The target is a DUF4440 domain-containing protein from Hyphomicrobiales.

Target sequence: MTSTLLDIARQEIVELHEFFVRWFVDDGSPAPDFSRFEKAMAADMTMIPPEGVILDRAAVVEHVRSARGKVAGDFSITIEDVWSAYEDQNSILACYVEVQWRNGQWSRRRSSVLLSKNSSAPLGIEWRHLHETWLQAPNASQAV

Starting minibinder sequence: MKDIDKFDFQKIYAAVYFNQPNFEDEEEQEEMADLAIENAKKVKKEDLEEYFEAFEELVSKLLEQFNPGDKKQKKGFEKLIKKVRKRLKKLQ

Computed backbone of the complex, before any changes:
Amino acid sequence: MTSTLLDIARQEIVELHEFFVRWFVDDGSPAPDFSRFEKAMAADMTMIPPEGVILDRAAVVEHVRSARGKVAGDFSITIEDVWSAYEDQNSILACYVEVQWRNGQWSRRRSSVLLSKNSSAPLGIEWRHLHETWLQAPNASQAV
Amino acid sequence: MKDIDKFDFQKIYAAVYFNQPNFEDEEEQEEMADLAIENAKKVKKEDLEEYFEAFEELVSKLLEQFNPGDKKQKKGFEKLIKKVRKRLKKLQ
């Protein structure tokens, strides 16, 4: 075994956000396979976005499914500073920063995600719980 | 938003956050209104005014985050709010 659980988690976090960019923006290229996202979500996954509303798997999956092509082509995501806050044999609590460019604005959120091993998931790990907070919300402009 | 924990806003939040509805579009206004009213059926009648205020505040905040300064989206949002208010009165 040459890959650490952190290495696999970093790859999963990056790949899932690459999926989001390709899914939400329809640039004429073939859509990525939605099952790549859907199979990565644990059956009991939950998400808390920066506004504090708790989302279950159905709310997340169904709304991502219906959002294909809903974003204008000026959309990108960069993942930064992935590190492990806790690991055991089967799971990792990974922390990272998500930087977005969308509709002419930068935003940055700090996220914590519990990822657990599941051989049925695309990279062998699935998203169990995601909690996000703003480092820089959209519209937090400091124009000079 | 003090009241966000009192009501179950997950579907409304997800719909706005992921789908980014175009509030200038009358059909998308109706779809969001339908969702708001279906969600309201879980709310006690004495709490419906508080629910409406929390709904308006949540969606307004998200609209400004994703469409800062967009007067057309804001005007469409105001039309949505009128539709929801009218339909909530029918639930009472």
């Amino acid at each position: 075994m040459t890959s650490t659980l952190l290495d696999i988690a970093r790859q999963e976090i990056v790949e899932l956000h690459e999926f989001f960019v390709r899914w939400f923006v329809d640039d004429g290229s073939p859509a990525p396979d939605f099952s790549r996202f859907e199979k990565a979500m644990a059956a009991d996954m939950t998400m808390i976005p920066p506004e504090g509303v708790i989302l279950d798997r159905a709310a997340v999956v169904e709304h991502v499914r219906s959002a294909r092509g809903k974003v204008a082509g000026d959309f990108s995501i960069t993942i930064e500073d992935v590190w492990s806050a806790y690991e055991d044999q089967n799971s990792i609590l990974a922390c990272y920063v998500e930087v977005q460019w969308r509709n002419g604005q930068w935003s940055r959120r700090r996220s914590s995600v519990l990822l657990s091993k599941n051989s049925s998931a695309p990279l062998g790990i699935e998203w169990r719980h995601l909690h996000e907070t703003w480092l820089q919300a959209p519209n937090a402009s400091q124009a000079v | 938003m003090k009241d966000i924990d009192k009501f179950d806003f997950q579907k409304i939040y997800a719909a706005v956050y992921f789908n980014q509805p175009n509030f200038e579009d009358e059909e998308e206004q109706e779809e969001m209104a339908d969702l708001a009213i279906e969600n309201a059926k879980k709310v006690k009648k004495e709490d419906l005014e508080e629910y409406f205020e929390a709904f308006e505040e949540l969606v307004s905040k998200l609209l400004e985050q994703f469409n800062p300064g967009d007067k057309k989206q804001k005007k469409g949002f105001e039309k949505l709010i009128k539709k929801v208010r009218k339909r909530l009165k029918k639930l009472q």

All structures and binding outcomes described here came from computation, not from experiment.

The first mutant combined K11R and A14E in the binder's first helix. K11 had only grazed target H63, while A14 lay against target A59 and H63. The pair was predicted to destabilize the complex severely, and no reliable binding pose emerged. A charged glutamate may have been a poor fit where alanine's methyl group had sat, though the two effects could not be separated. The starting design remained the reference, the best design so far and the basis for the next mutant.

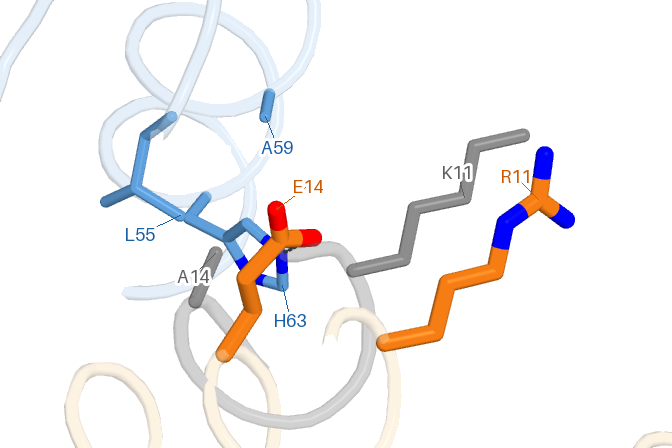
Binder replacements A14E and K11R near target L55, A59 and H63, with old side chains in gray, new ones in orange and target residues in blue. These views use one predicted model apiece and draw its polar contacts as dashes; the discussion ignores those that don't recur across predictions.

N19I replaced a first-helix asparagine that hydrogen-bonded to target S66 and the backbone of H63. Predicted binding was essentially unchanged. Isoleucine rested against target S66 and A67, binder Y17 gained a hydrogen bond to target E132, and binder F18 reached target M47 and L55. These gains perhaps offset the lost polar bonds. The reference was kept.

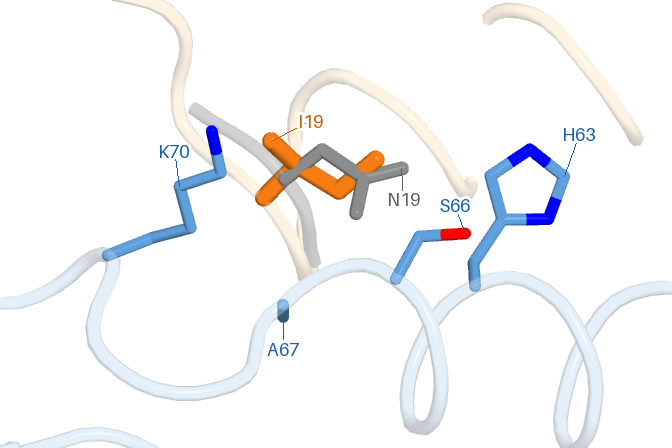
N19I beside target H63, S66, A67 and K70.

In the loop after that helix, Q20D changed a glutamine that lay along target R102 and hydrogen-bonded to it. This was predicted to leave the complex about as stable as before. Aspartate formed a salt bridge with R102, but such pairs often repay little more than the cost of shedding their water. The replacement was not carried forward.

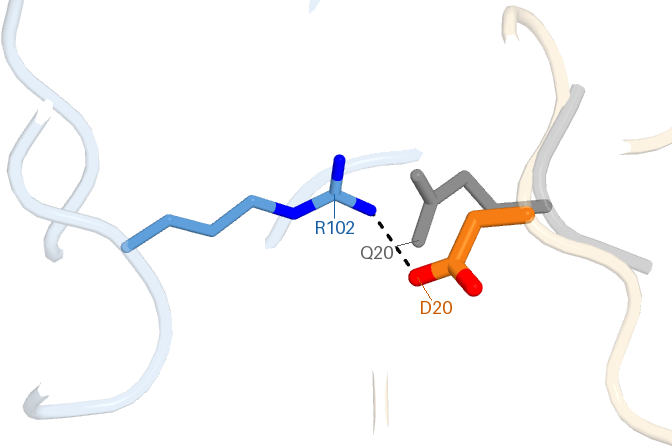
Q20D next to target R102.

A15V enlarged a first-helix residue that had only marginal contact with target H63. The mutant was predicted to boost binding and became the reference. Valine still only brushed H63, and binder A14 lost its contact with target A59, so the contacts offered no clear explanation for the gain.

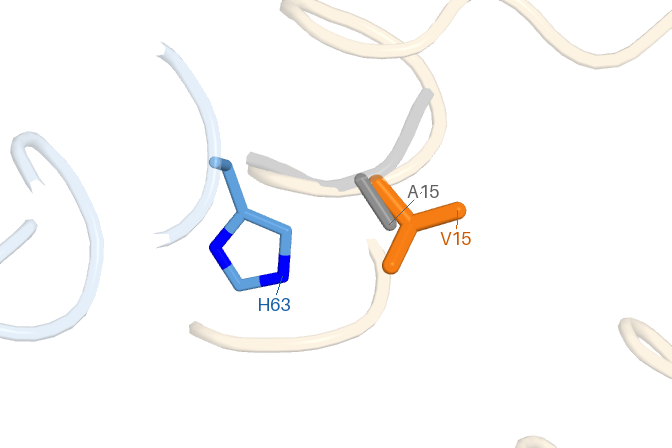
A15V near target H63.

On the binder's third helix, Q65R replaced a glutamine that hydrogen-bonded to target E51 and leaned on P138. It was predicted to diminish binding and was dropped. Arginine kept the P138 contact and formed a salt bridge with E51. In this pose, the charge pairing may not have compensated for confining a longer, more flexible side chain.

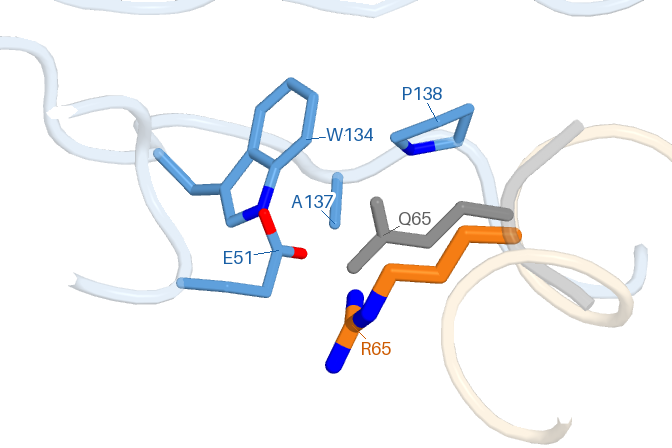
Q65R with target E51, W134, A137 and P138.

Q20N shortened the binder's loop glutamine, still hydrogen-bonded to target R102, by a methylene group. No appreciable change in stability was predicted, and the reference stood. Asparagine hardly reached R102. Together with the aspartate result, this suggested that the link to R102 contributed little.

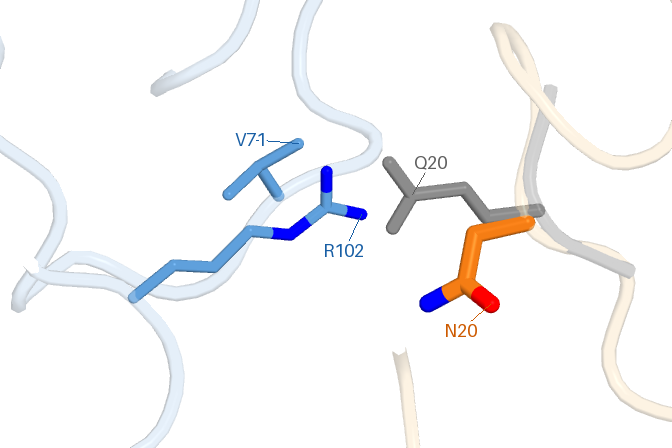
Q20N near target V71 and R102.

E64Q removed the charge from a third-helix residue that just skimmed target N139. Binding was predicted to stay much the same. The glutamine made similarly faint contact with target A140, as might be expected of a peripheral position where charge mattered little. It was not retained.

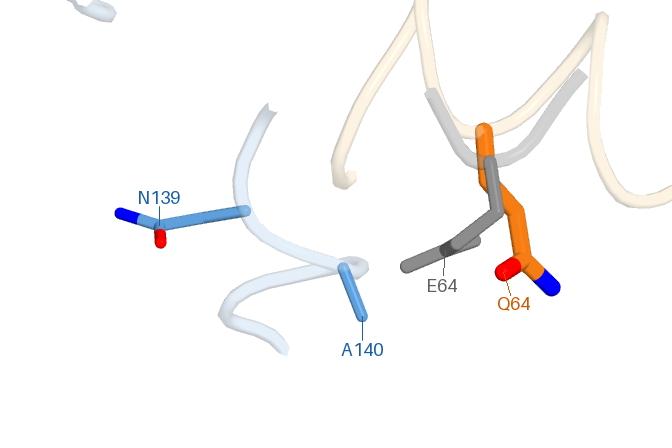
E64Q near target N139 and A140.

F9D and N19K were introduced together in the first helix. F9 had minimal contact with target V53, and N19 hydrogen-bonded to target S66 and the H63 backbone. A sharp drop in binding was predicted, with no dependable pose, and both were discarded. Since isoleucine had been tolerated at position 19, losing the asparagine's bonds seemed an insufficient explanation. Lysine might have been repelled by nearby target K70, or aspartate might have disrupted hydrophobic packing within the binder.

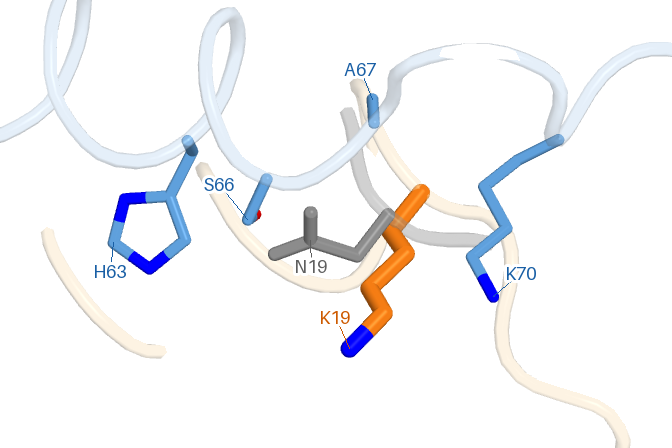
N19K with target H63, S66, A67 and K70.

L58K altered a third-helix leucine that had no consistent contact with the target. The replacement was predicted to destabilize the complex greatly, leaving the reference in place. The mutant could not be positioned on the target with confidence. One plausible reason was that leucine helped hold the binder's helices together, a job poorly suited to a charged side chain.

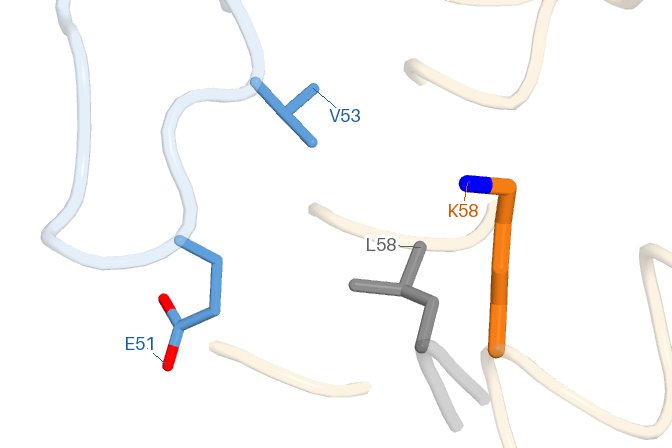
L58K in the vicinity of target E51 and V53.

The next mutant paired Q10K with F18Y, both in the first helix. Q10 had rested on target L55 and A59 and hydrogen-bonded to the D56 backbone, while F18 sat against target V60, H63 and V64. Together they were predicted to stabilize the complex, and this mutant became the reference, with V15 retained.

The binder settled into a different pose. K10 lay against target L55 and D56 and formed a salt bridge with D56. Y18 contacted target M47, P49 and H63, hydrogen-bonded to E132 and made a backbone hydrogen bond to R102. Binder K11 gained target A58, A59 and E62, while binder Y13 left target P49, E51 and L55. The new polar links probably favored this arrangement, but this mutant alone could not divide the credit.

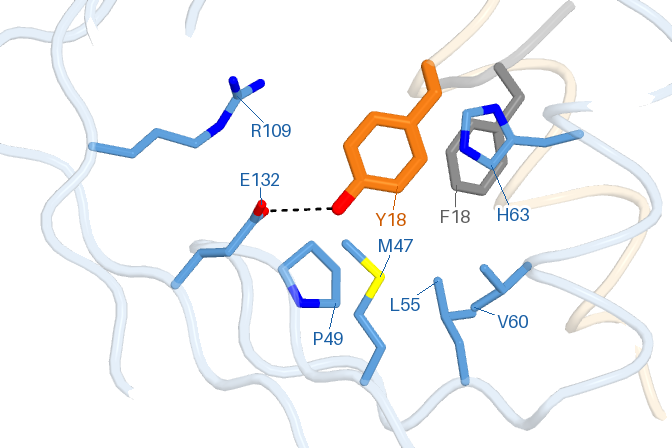
F18Y among target M47, P49, L55, V60, H63, R109 and E132.

Y18F kept binder K10 but removed the hydroxyl from the ring that contacted target M47, P49 and H63 and bonded to E132. This was predicted to diminish binding drastically, so tyrosine stayed. Phenylalanine returned to target V60, H63 and V64, and the pose shifted with it: binder Y13 regained target P49 and E51, and binder K11 lost target A58, A59 and E62. The hydroxyl therefore appeared to anchor the newer pose, most likely through E132. K10 could not sustain the predicted gain without it.

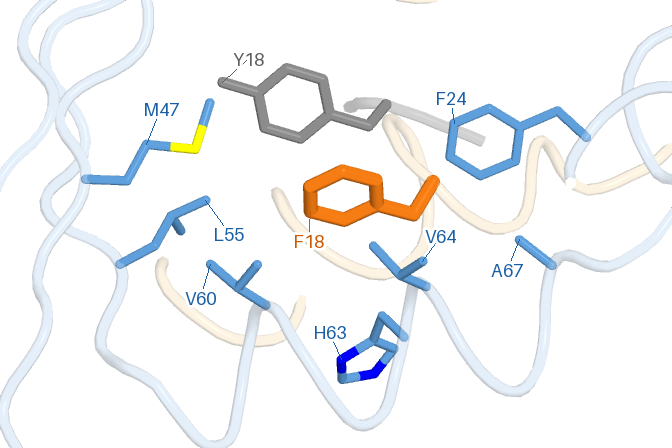
Y18F among target F24, M47, L55, V60, H63, V64 and A67.

Q65R was tried on the current reference, in which binder Q65 had no persistent target contact. This time the prediction showed no real change in binding. Arginine again formed a salt bridge with target E51, and again the pairing brought no apparent benefit. The earlier penalty may have disappeared because glutamine now had no bond to give up. The reference kept Q65.

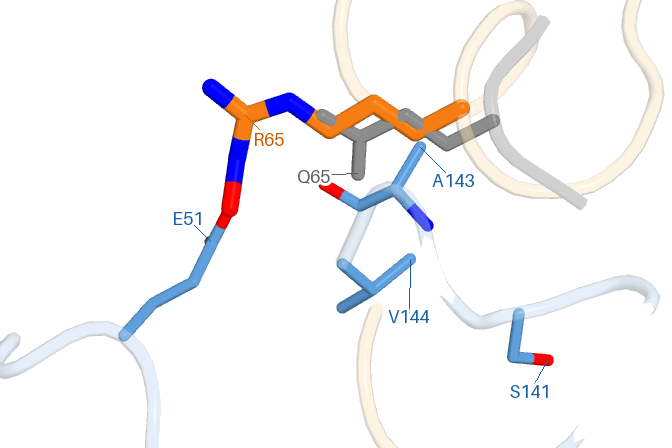
Q65R with target E51, S141, A143 and V144.

V15F in the first helix was combined with P68K in the loop after the third. V15 now sat against target H63, whereas P68 made no lasting target contact. The combination was predicted to destabilize the complex substantially and was set aside. F15 still contacted H63 and K68 reached target N139, but the pose moved, costing binder K10 its salt bridge with target D56 and binder K11 its contacts with target A58 and A59. The bulky ring may have displaced the helix, or losing proline may have loosened the loop.

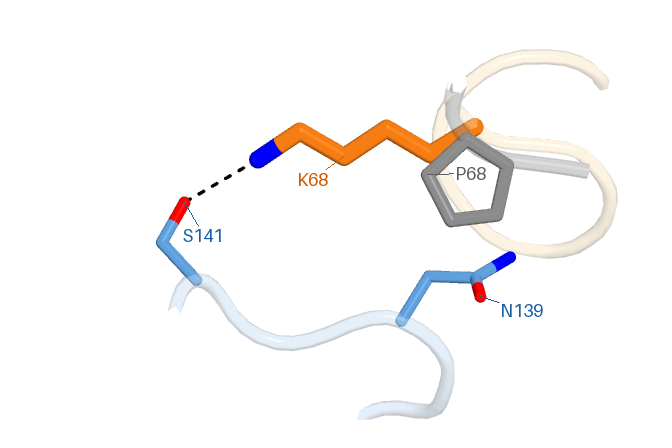
P68K near target N139 and S141, with the old binder superimposed on the new pose.

K11L replaced the first-helix lysine lying across target A58, A59 and E62. The complex was predicted to be about equally stable. Leucine contacted target A59, E62 and H63, while binder N19 lost a hydrogen bond to H63. The lysine had probably served mainly through its hydrocarbon stem, which leucine could imitate. The reference was unchanged.

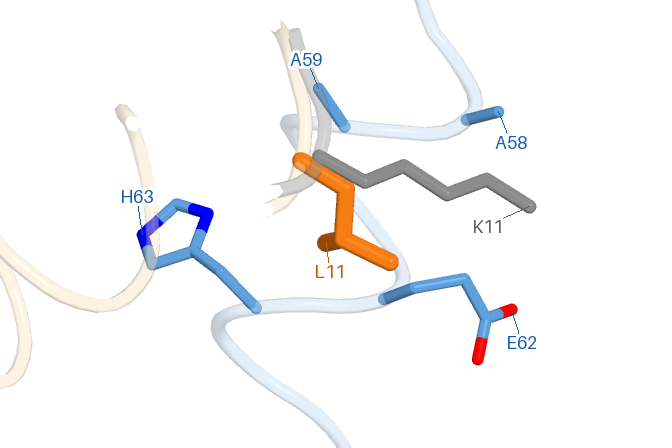
K11L against target A58, A59, E62 and H63.

Y13R and F66I removed aromatic rings from the first and third helices. Y13 had rested on target V53, and F66 had no regular target partner. Predicted binding was greatly diminished, and neither replacement was kept. R13 still met V53 and I66 just reached target A140, but binder I4 lost V53, and binder A14 and V15 lost target H63. Either ring might have helped support the first helix against the target.

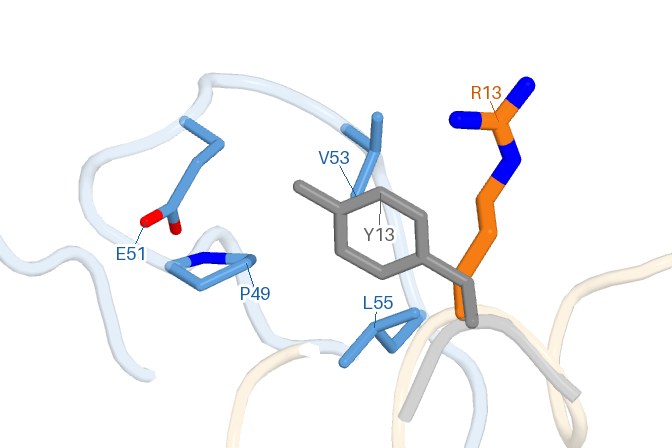
Y13R with target P49, E51, V53 and L55.

Q20R lengthened the binder's loop residue and gave it a positive charge. In this pose, the glutamine only grazed target N103. The replacement was predicted to stabilize the complex, making this mutant the reference. Arginine hydrogen-bonded to the backbone of target A140 and lay against A143, although binder A14 lost target H63 and binder Y18 lost its backbone bond to target R102. Arginine's reach and hydrogen-bond donors likely suited the target's C-terminal tail. The shorter aspartate and asparagine had been tried only in the earlier pose.

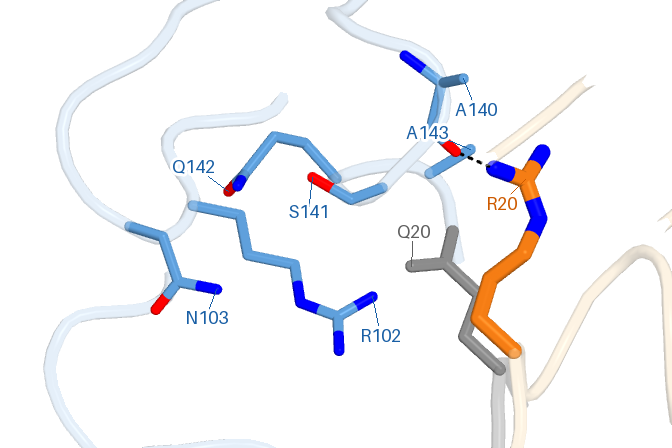
Q20R with target R102, N103, A140, S141, Q142 and A143.

Y18F and Q65R were then combined. Binder Y18 had contacted target M47, P49, H63 and V144 and hydrogen-bonded to E132, while binder Q65 had regained its hydrogen bond to target E51. The mutant was predicted to diminish binding heavily and was not adopted. R65 formed a salt bridge with E51 and contacted target W134, A137 and P138, but F18 moved back toward target V60 and V64. As the pose shifted, binder K10 lost its salt bridge and binder K11 left target A58 and A59. The resemblance to Y18F alone pointed to the missing hydroxyl as the main cause.

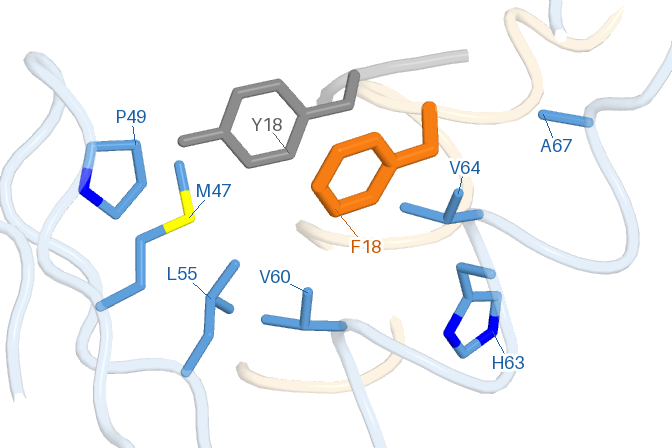
Y18F among target M47, P49, L55, V60, H63, V64 and A67.

The best design overall carried Q10K, A15V, F18Y and Q20R. It was predicted to bind far better than the starting design, with a confidently modelled interface.

Final minibinder sequence: MKDIDKFDFKKIYAVVYYNRPNFEDEEEQEEMADLAIENAKKVKKEDLEEYFEAFEELVSKLLEQFNPGDKKQKKGFEKLIKKVRKRLKKLQ

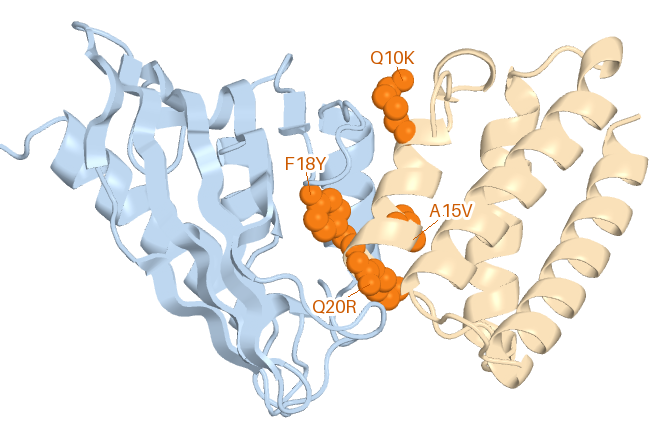
The final complex, with the target in pale blue, the binder in pale orange and side chains that differ from the start as orange spheres.

For this target, the predictions favored an interface carried by the binder's first helix. The clearest preference was for tyrosine at position 18, with its ring against target M47, P49 and H63 and its hydroxyl bonded to E132. They also favored valine at 15, finally beside target E62, and a long, hydrogen-bond-donating arginine at 20 reaching the target's tail. Lysine at 10 paired with target D56, though its own benefit was never isolated. Position 11 accepted lysine or leucine against target A59 and E62, and position 19 accepted asparagine or, in the earlier pose, isoleucine near target S66. The small A14 lay against target L55 and A59, while the rings of binder Y13 and Y17 covered target V53 and P49 to E51, respectively.

The predictions argued against phenylalanine at 18 in the final pose and against lysine at 58, and gave no reward for a salt bridge from position 65 to target E51. Charged residues at 9, 13, 14 and 19, arginine at 11, a bulky ring at 15, and the loss of binder F66 or P68 all warranted caution, although each was tested only as part of a pair.